The target is a bacterial antibiotic biosynthesis monooxygenase.

Target sequence: MIKEIAQVEILPGQSADFLAAVNLAVAQVLATATGFVAFEVYKSVERENVFMFEIQWETLADHTIGFRESELFPKWRAIIGPYFASPPQVEHWGRAQPAAGAE

Starting nanobody, numbered sequentially along the chain: EVQLVESGGGLVQPGGSLRLSCAASGYTSGIAGIGWYRQAPGKGREFVAAIFSDGGTLYADSVKGRFTISRDNSKNTVYLQMNSLRAEDTAVYYCAAPLGEDDYPDYWGQGTQVTVSS

The predicted pose of the binder on its target:
């Protein structure tokens, strides 16, 4: 299980339209990707027009190869990418400790 | 160098139709989809529709059943057929396309005005 954390800054005044586009893109594109587990979007408390995507993948390769090199990624970007004011900052996080009861 | 040029906007009565065009010129490998967005005065840019390189399409709920997006690959042009137009469709319509994985901001056209008024 890998979490993709993407910090996204968008153009001013676009938050409602951006979030509507995100919901559509998740439902129609991201959620169809092999290895996709879950999606959540958060709004920054400190900075206007800054959001964070939390995306859970089964493996790192499911995101970095499976999704990013597939025909799904251009679709994802075509829907939500035009809202971005700058390149998203993306990092991947794994568990620092084993989950309780997992091997 | 990619350029997107919108055309086909104008003044139309409620219930009328318009066909918008988004002509892409300049060549890069990797343009995989073109989307239409609209911006009414004092509002943000609302996603309208997209067409992808595999021929798939996607529509916002507000336009489903009234608008049809299509593409002519021989002309590198995407069309938005807008039927049953309403006053709330009044906006500047933009097309946009991603240029590549690290090219930001994405390429936008200058926009074409659509006004629906009696």
């Amino acid at each position: 299980m890998i979490k993709e954390i993407a910090q996204v800054e968008i153009l001013p005044g676009q938050s409602a339209d951006f979030l509507a586009a995100v919901n559509l893109a998740v439902a129609q594109v991201l959620a169809t990707a092999t290895g996709f587990v879950a999606f959540e979007v958060y709004k920054s408390v400190e900075r206007e027009n800054v959001f964070m995507f939390e995306i859970q993948w089964e493996t790192l390769a499911d995101h970095t190869i499976g999704f990013r090199e597939s025909e799904l990624f251009p679709k994802w970007r075509a829907i939500i990418g035009p809202y971005f004011a700058s390149p998203p900052q993306v990092e991947h996080w794994g568990r620092a400790q084993p989950a309780a009861g997992a091997e | 160098e990619v350029q997107l040029v919108e055309s086909g906007g104008g003044l139309v009565q409620p219930g009328g139709s318009l066909r918008l065009s988004c002509a892409a010129s300049g060549y890069t490998s990797g343009i995989a989809g073109i989307g239409w967005y609209r911006q009414a005065p004092g509002k943000g840019r609302e996603f309208v529709a997209a067409i992808f390189s595999d021929g798939g399409t996607l529509y916002a709920d507000s336009v489903k059943g009234r608008f049809t997006i299509s593409r002519d690959n021989s002309k590198n042009t995407v069309y938005l057929q807008m039927n049953s137009l309403r006053a709330e469709d009044t906006a500047v319509y933009y097309c946009a396309a991603p240029l590549g994985e690290d090219d930001y901001p994405d390429y936008w056209g200058q926009g074409t005005q659509v006004t629906v008024s009696s």

Every structure and binding outcome here comes from prediction, and none has been measured.

## Candidate 1: D54Y + D103E + D106S

The binder's D54, in CDR2, forms a salt bridge with target K75 while lying near the like-charged E71. In CDR3, D103 makes a backbone hydrogen bond with target R77, and D106 a salt bridge with it. According to the prediction, this variant binds far worse than the starting design. It has no reliable pose to inspect, though removing two salt bridges is a plausible cause.

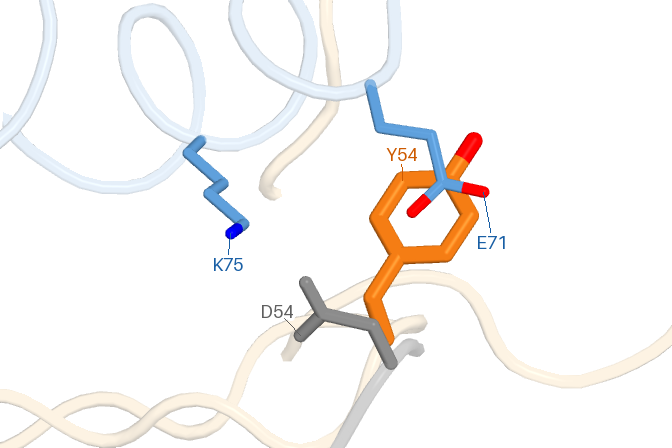
D54Y laid onto the earlier pose near target E71 and K75, with the old side chain gray, the new one orange and target residues blue. Dashes in these pictures mark polar contacts in a single prediction; the text goes by what most predictions agree on, which may be fewer bonds.

## Candidate 2: F52H

F52, in CDR2, rests against K75, A78 and I79 on a target helix. Once F52H is in the sequence, predicted affinity is much lower. The binder cannot be placed with confidence. Histidine is smaller and more polar than phenylalanine, so it may suit this largely nonpolar patch poorly.

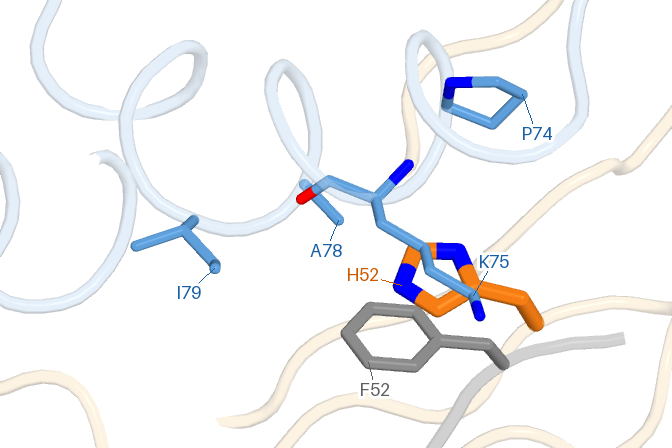
F52H beside target P74, K75, A78 and I79.

## Candidate 3: F52D + E101N

F52 is replaced again, together with CDR3's E101, which has a backbone hydrogen bond to target R77. The modelled interaction is far weaker than that of the starting design. No dependable pose emerges. Putting a charge in place of the ring is probably costly, but E101N may contribute too.

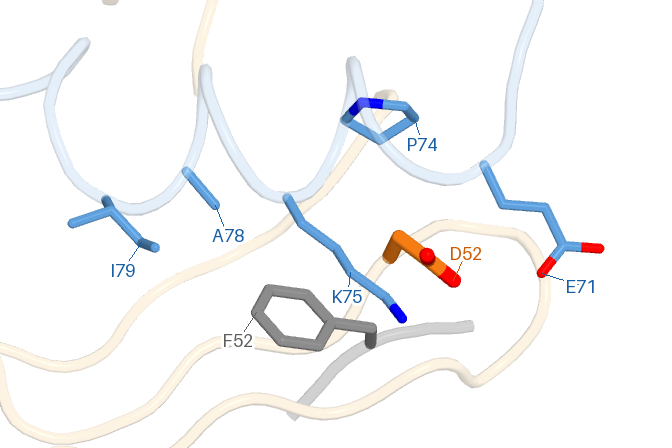
F52D with target E71, P74, K75, A78 and I79.

## Candidate 4: G56S + G100R + D106F

G56, in CDR2, has no lasting target contact. G100 makes a backbone hydrogen bond with target R77, and D106 pairs with that arginine's charge. With these substitutions, predicted affinity rises, and this becomes the working design.

S56 hydrogen-bonds to target K75, R100 only grazes R77, and F106 lies against R77, G81 and P82. A ring covering exposed helix surface may be worth more than the salt bridge it replaces, although the three effects cannot be separated.

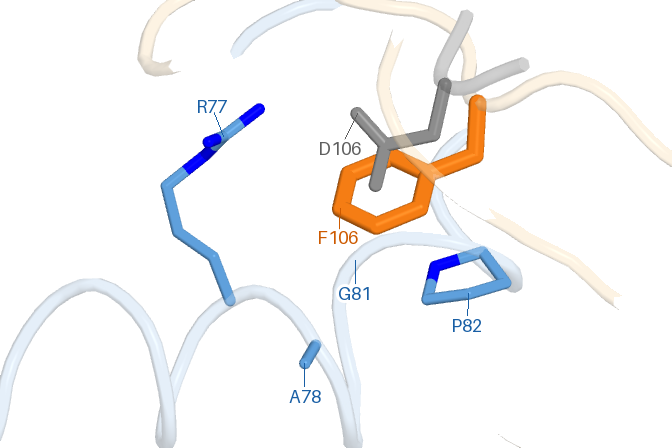
D106F against target R77, A78, G81 and P82.

## Candidate 5: R100Y + D103Y

R100 brushes target R77, and D103 has a backbone hydrogen bond with it. According to the prediction, the double variant binds worse than the working design.

Y100 reaches target P74, while Y103 meets F73 and P88 and keeps the backbone bond. Elsewhere, the binder's R45, A96 and Y104 lose contacts with Q14, P82 and R77, respectively. Accommodating two rings may cost more than their packing returns.

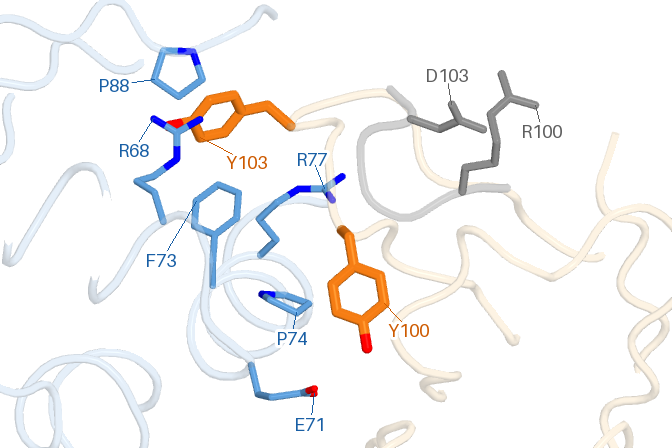
D103Y and R100Y near target F73, P74, R77 and P88, with the old binder laid onto the new pose.

## Candidate 6: P98I + L99P

In the working design's CDR3, P98 makes only glancing contact with target R77, and L99 has no consistent partner. Once both substitutions are in, expected affinity is higher, and they are carried forward.

I98 sits on target A78, and P99 makes a backbone hydrogen bond with R77. The pose shifts: framework Y37 and F47 gain packing on A78, and K43 pairs with target D17, while Y37 and R45 give up other contacts. Moving the rigid proline may reshape the loop, helping nonpolar groups gather around the small alanine.

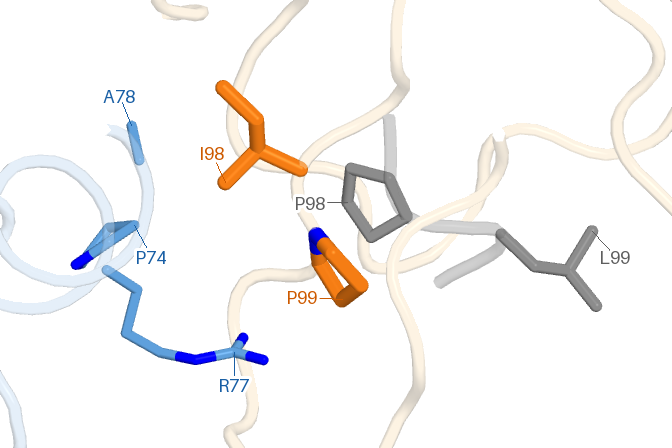
P98I and L99P near target P74, R77 and A78, with the old binder laid onto the new pose.

## Candidate 7: L58F

L58, in CDR2, now touches target K75. The computed interaction for L58F is stronger than that of the working design, so the substitution stays.

F58 contacts target Q28, V29, K75 and I79, while several backbone hydrogen bonds elsewhere come and go. The larger ring probably fills space between two target helices, and here the gain belongs to a single substitution.

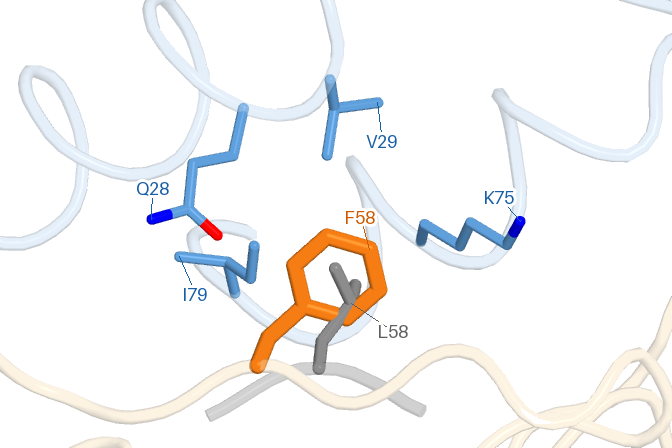
L58F among target Q28, V29, K75 and I79.

## Candidate 8: D102Y

D102, in CDR3, forms a salt bridge with target R68 and leans on F73 and R77. With D102Y, predicted affinity stays about where it was, and the working design is unchanged. Y102 retains only the F73 contact, suggesting that the salt bridge adds little, as is common when charges are exposed to water.

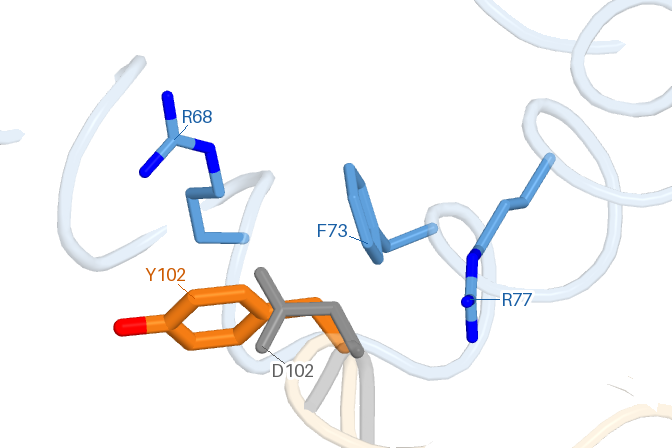
D102Y near target R68, F73 and R77.

## Candidate 9: F52N + P105G + F106Y

F52 now rests on target P74 and K75. In CDR3, P105 skims target R77, and F106 covers R77, A78 and P82. According to the prediction, this variant binds far worse than the working design.

N52 hardly reaches the helix, G105 has no stable contact, and the binder's D54 loses its salt bridge. Y106 still packs on target G81 and P82 and hydrogen-bonds to the R77 backbone. Lost packing at 52 is a likely contributor, and glycine may also loosen CDR3.

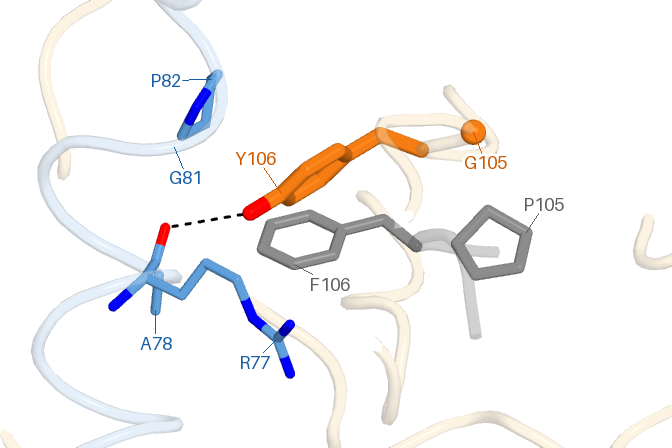
F106Y and P105G near target R77, A78, G81 and P82.

## Candidate 10: S53M + F58M + F106S

S53, in CDR2, grazes target E71. F58 bridges target Q28 and V29 to K75 and I79, and F106 covers R77, A78 and P82. Once these substitutions are in, modelled affinity is much lower.

Neither M53 nor S106 holds a contact, M58 loses Q28, and framework F47 comes off A78. Removing two well-packed rings probably explains much of the drop.

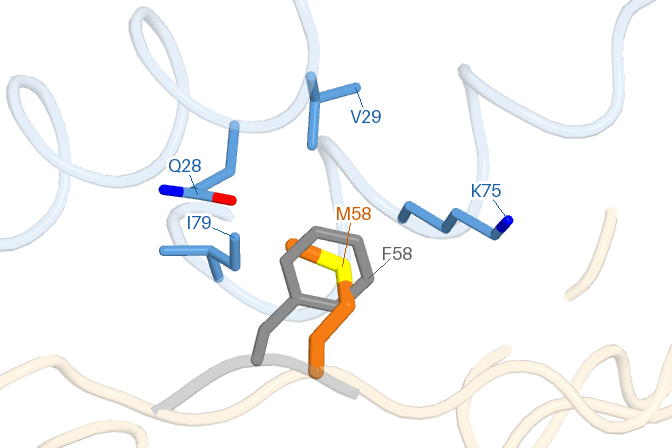
F58M with target Q28, V29, K75 and I79.

## Candidate 11: D54W

D54 still sits between an attractive target charge, K75, and a repulsive one, E71. The predicted interaction for D54W is weaker than that of the working design.

W54 hydrogen-bonds to target E71 and packs against E71 and P74, but the salt bridge is gone. Framework contacts also rearrange, with F47 leaving target L24. Relieving the repulsion apparently fails to repay these losses.

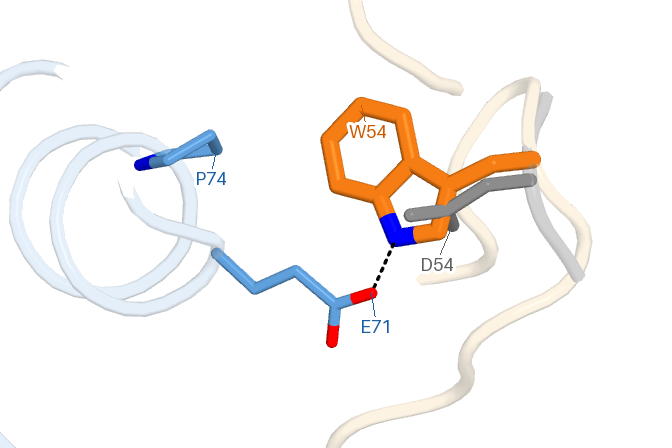
D54W near target E71 and P74, with the old binder laid onto the new pose.

## Candidate 12: F58L + R100G + P105Y

F58 spans two target helices, R100 now forms a salt bridge with target E71, and P105 lightly touches R77. With this combination, expected affinity falls.

L58 keeps target K75 and I79 but misses Q28 and V29. G100 trades the salt bridge for a backbone bond with R77, and Y105 finds no regular partner. The result agrees with the earlier advantage of phenylalanine over leucine at 58, though the other substitutions may matter.

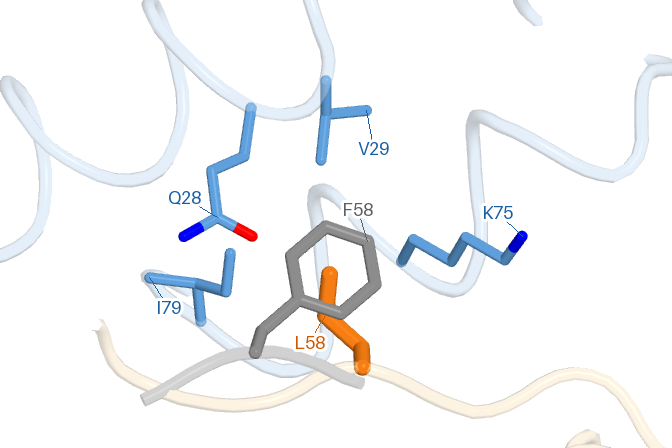
F58L with target Q28, V29, K75 and I79.

## Candidate 13: D102T

This again replaces the aspartate that pairs with target R68 and touches F73 and R77. According to the prediction, D102T binds about as well as the working design and is not kept. T102 contacts only F73, and the binder's E101 loses its backbone bond to R77. Since both tyrosine and threonine are tolerated, position 102 seems permissive.

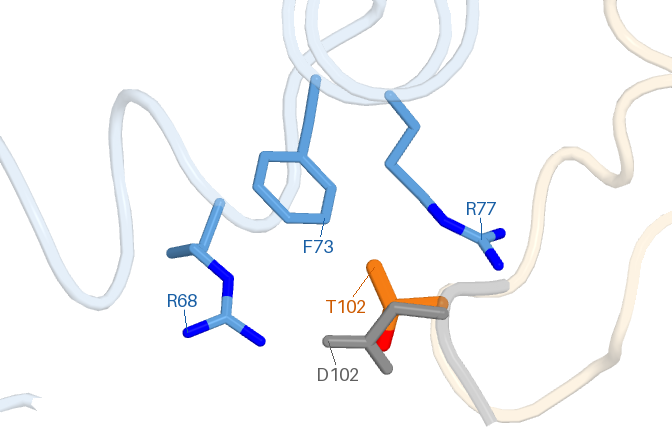
D102T near target R68, F73 and R77.

## Candidate 14: F52Q + R100H

F52 lies on target P74 and K75, while R100 pairs with E71. Once both are replaced, computed affinity is far lower.

Q52 keeps only K75, H100 just brushes target F73 and P74, and the binder's I98 loses P74. Thinner packing around that proline and the missing salt bridge could both be responsible.

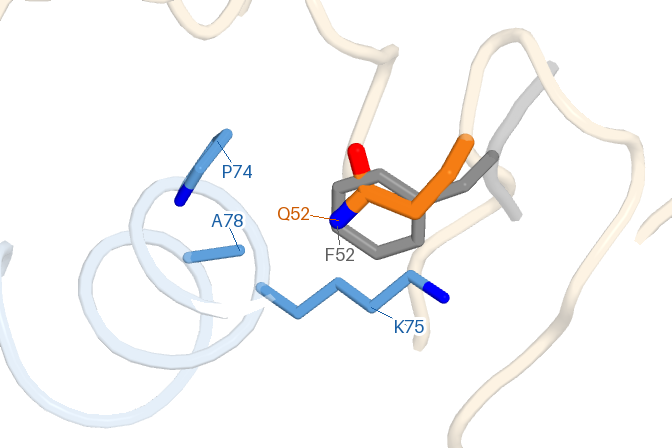
F52Q beside target P74, K75 and A78.

## Candidate 15: Y59F

Y59, in CDR2, is at the limit of contact with target L24. The modelled interaction for Y59F is about equal to that of the working design, which stays as it is. F59 is just as marginal, so the hydroxyl probably contributes little.

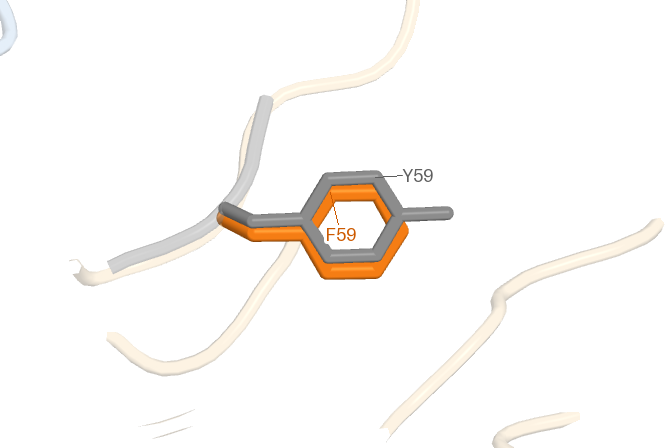
Y59F, with no target residue close enough to be drawn.

## Candidate 16: F52W + T57N + I98F

F52 contacts target P74 and K75, T57 in CDR2 grazes Q28, and I98 rests on P74 and A78. With these substitutions, predicted affinity falls steeply.

W52 adds target A78, but F98 loses P74 and N57 has no steady partner. The binder's A32 also leaves P74, and R100 loses its salt bridge. Two enlarged side chains may crowd the same stretch of helix, though neither is tested alone.

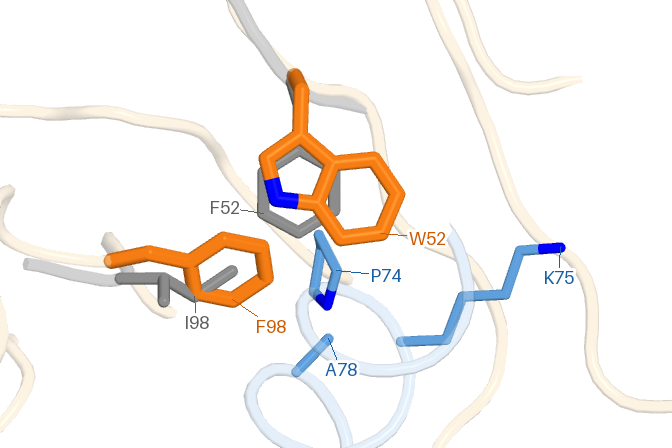
F52W and I98F near target P74, K75 and A78, with the old binder laid onto the new pose.

## Candidate 17: F52R + P99G + F106V

F52 lies against target P74 and K75, P99 skims P74 and R77, and F106 covers R77, A78 and P82. According to the prediction, this variant binds far worse than the working design. Its placement is too uncertain to assign contacts. Losing both rings, putting a positive charge beside K75 and loosening the loop are all plausible costs.

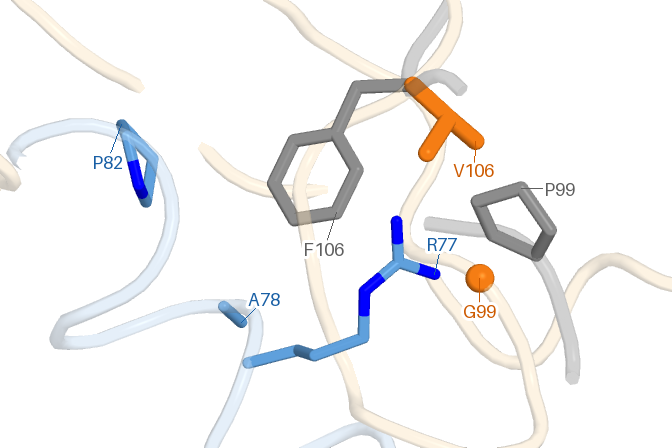
F106V and P99G laid onto the earlier pose near target R77, A78 and P82.

## What this target wants

The best design overall is candidate 7, carrying G56S + L58F + P98I + L99P + G100R + D106F. It has a confidently modelled interface and is predicted to bind far better than the starting nanobody.

Final sequence: EVQLVESGGGLVQPGGSLRLSCAASGYTSGIAGIGWYRQAPGKGREFVAAIFSDGSTFYADSVKGRFTISRDNSKNTVYLQMNSLRAEDTAVYYCAAIPREDDYPFYWGQGTQVTVSS

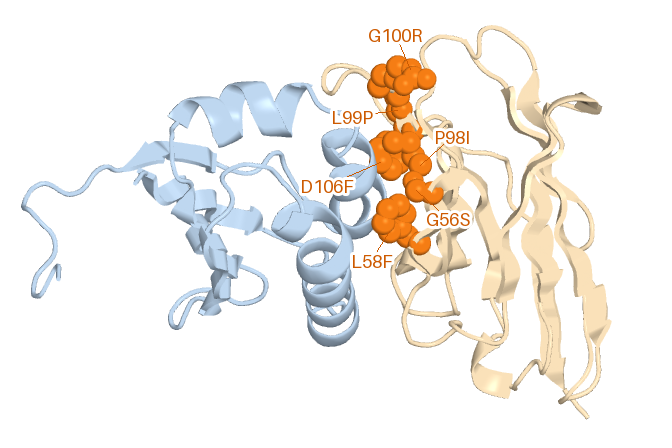
The final complex, with the target pale blue, the binder pale orange and side chains that differ from the start as orange spheres.

The predictions favor nonpolar packing along the target's helical surface from P74 to P82. Phenylalanine suits binder position 52 over P74 and K75, position 58 between the helices, and position 106 over R77, A78 and P82. Isoleucine at 98, introduced with proline at 99, adds cover on A78. Framework Y37, F47 and W108 complete this surface, though they were never varied.

Around that core, the favored design meets target K75 with D54 and S56, and target E71 with R100. Only D54 has support from a single substitution. Positions 59 and 102 tolerate the changes tried, without predicted gain.

The predictions argue most strongly against replacing F52: every candidate that does so fares far worse, although only histidine is tested alone. They also disfavor smaller side chains at 58 and 106, and added bulk that makes local contacts while disturbing the rest of the interface.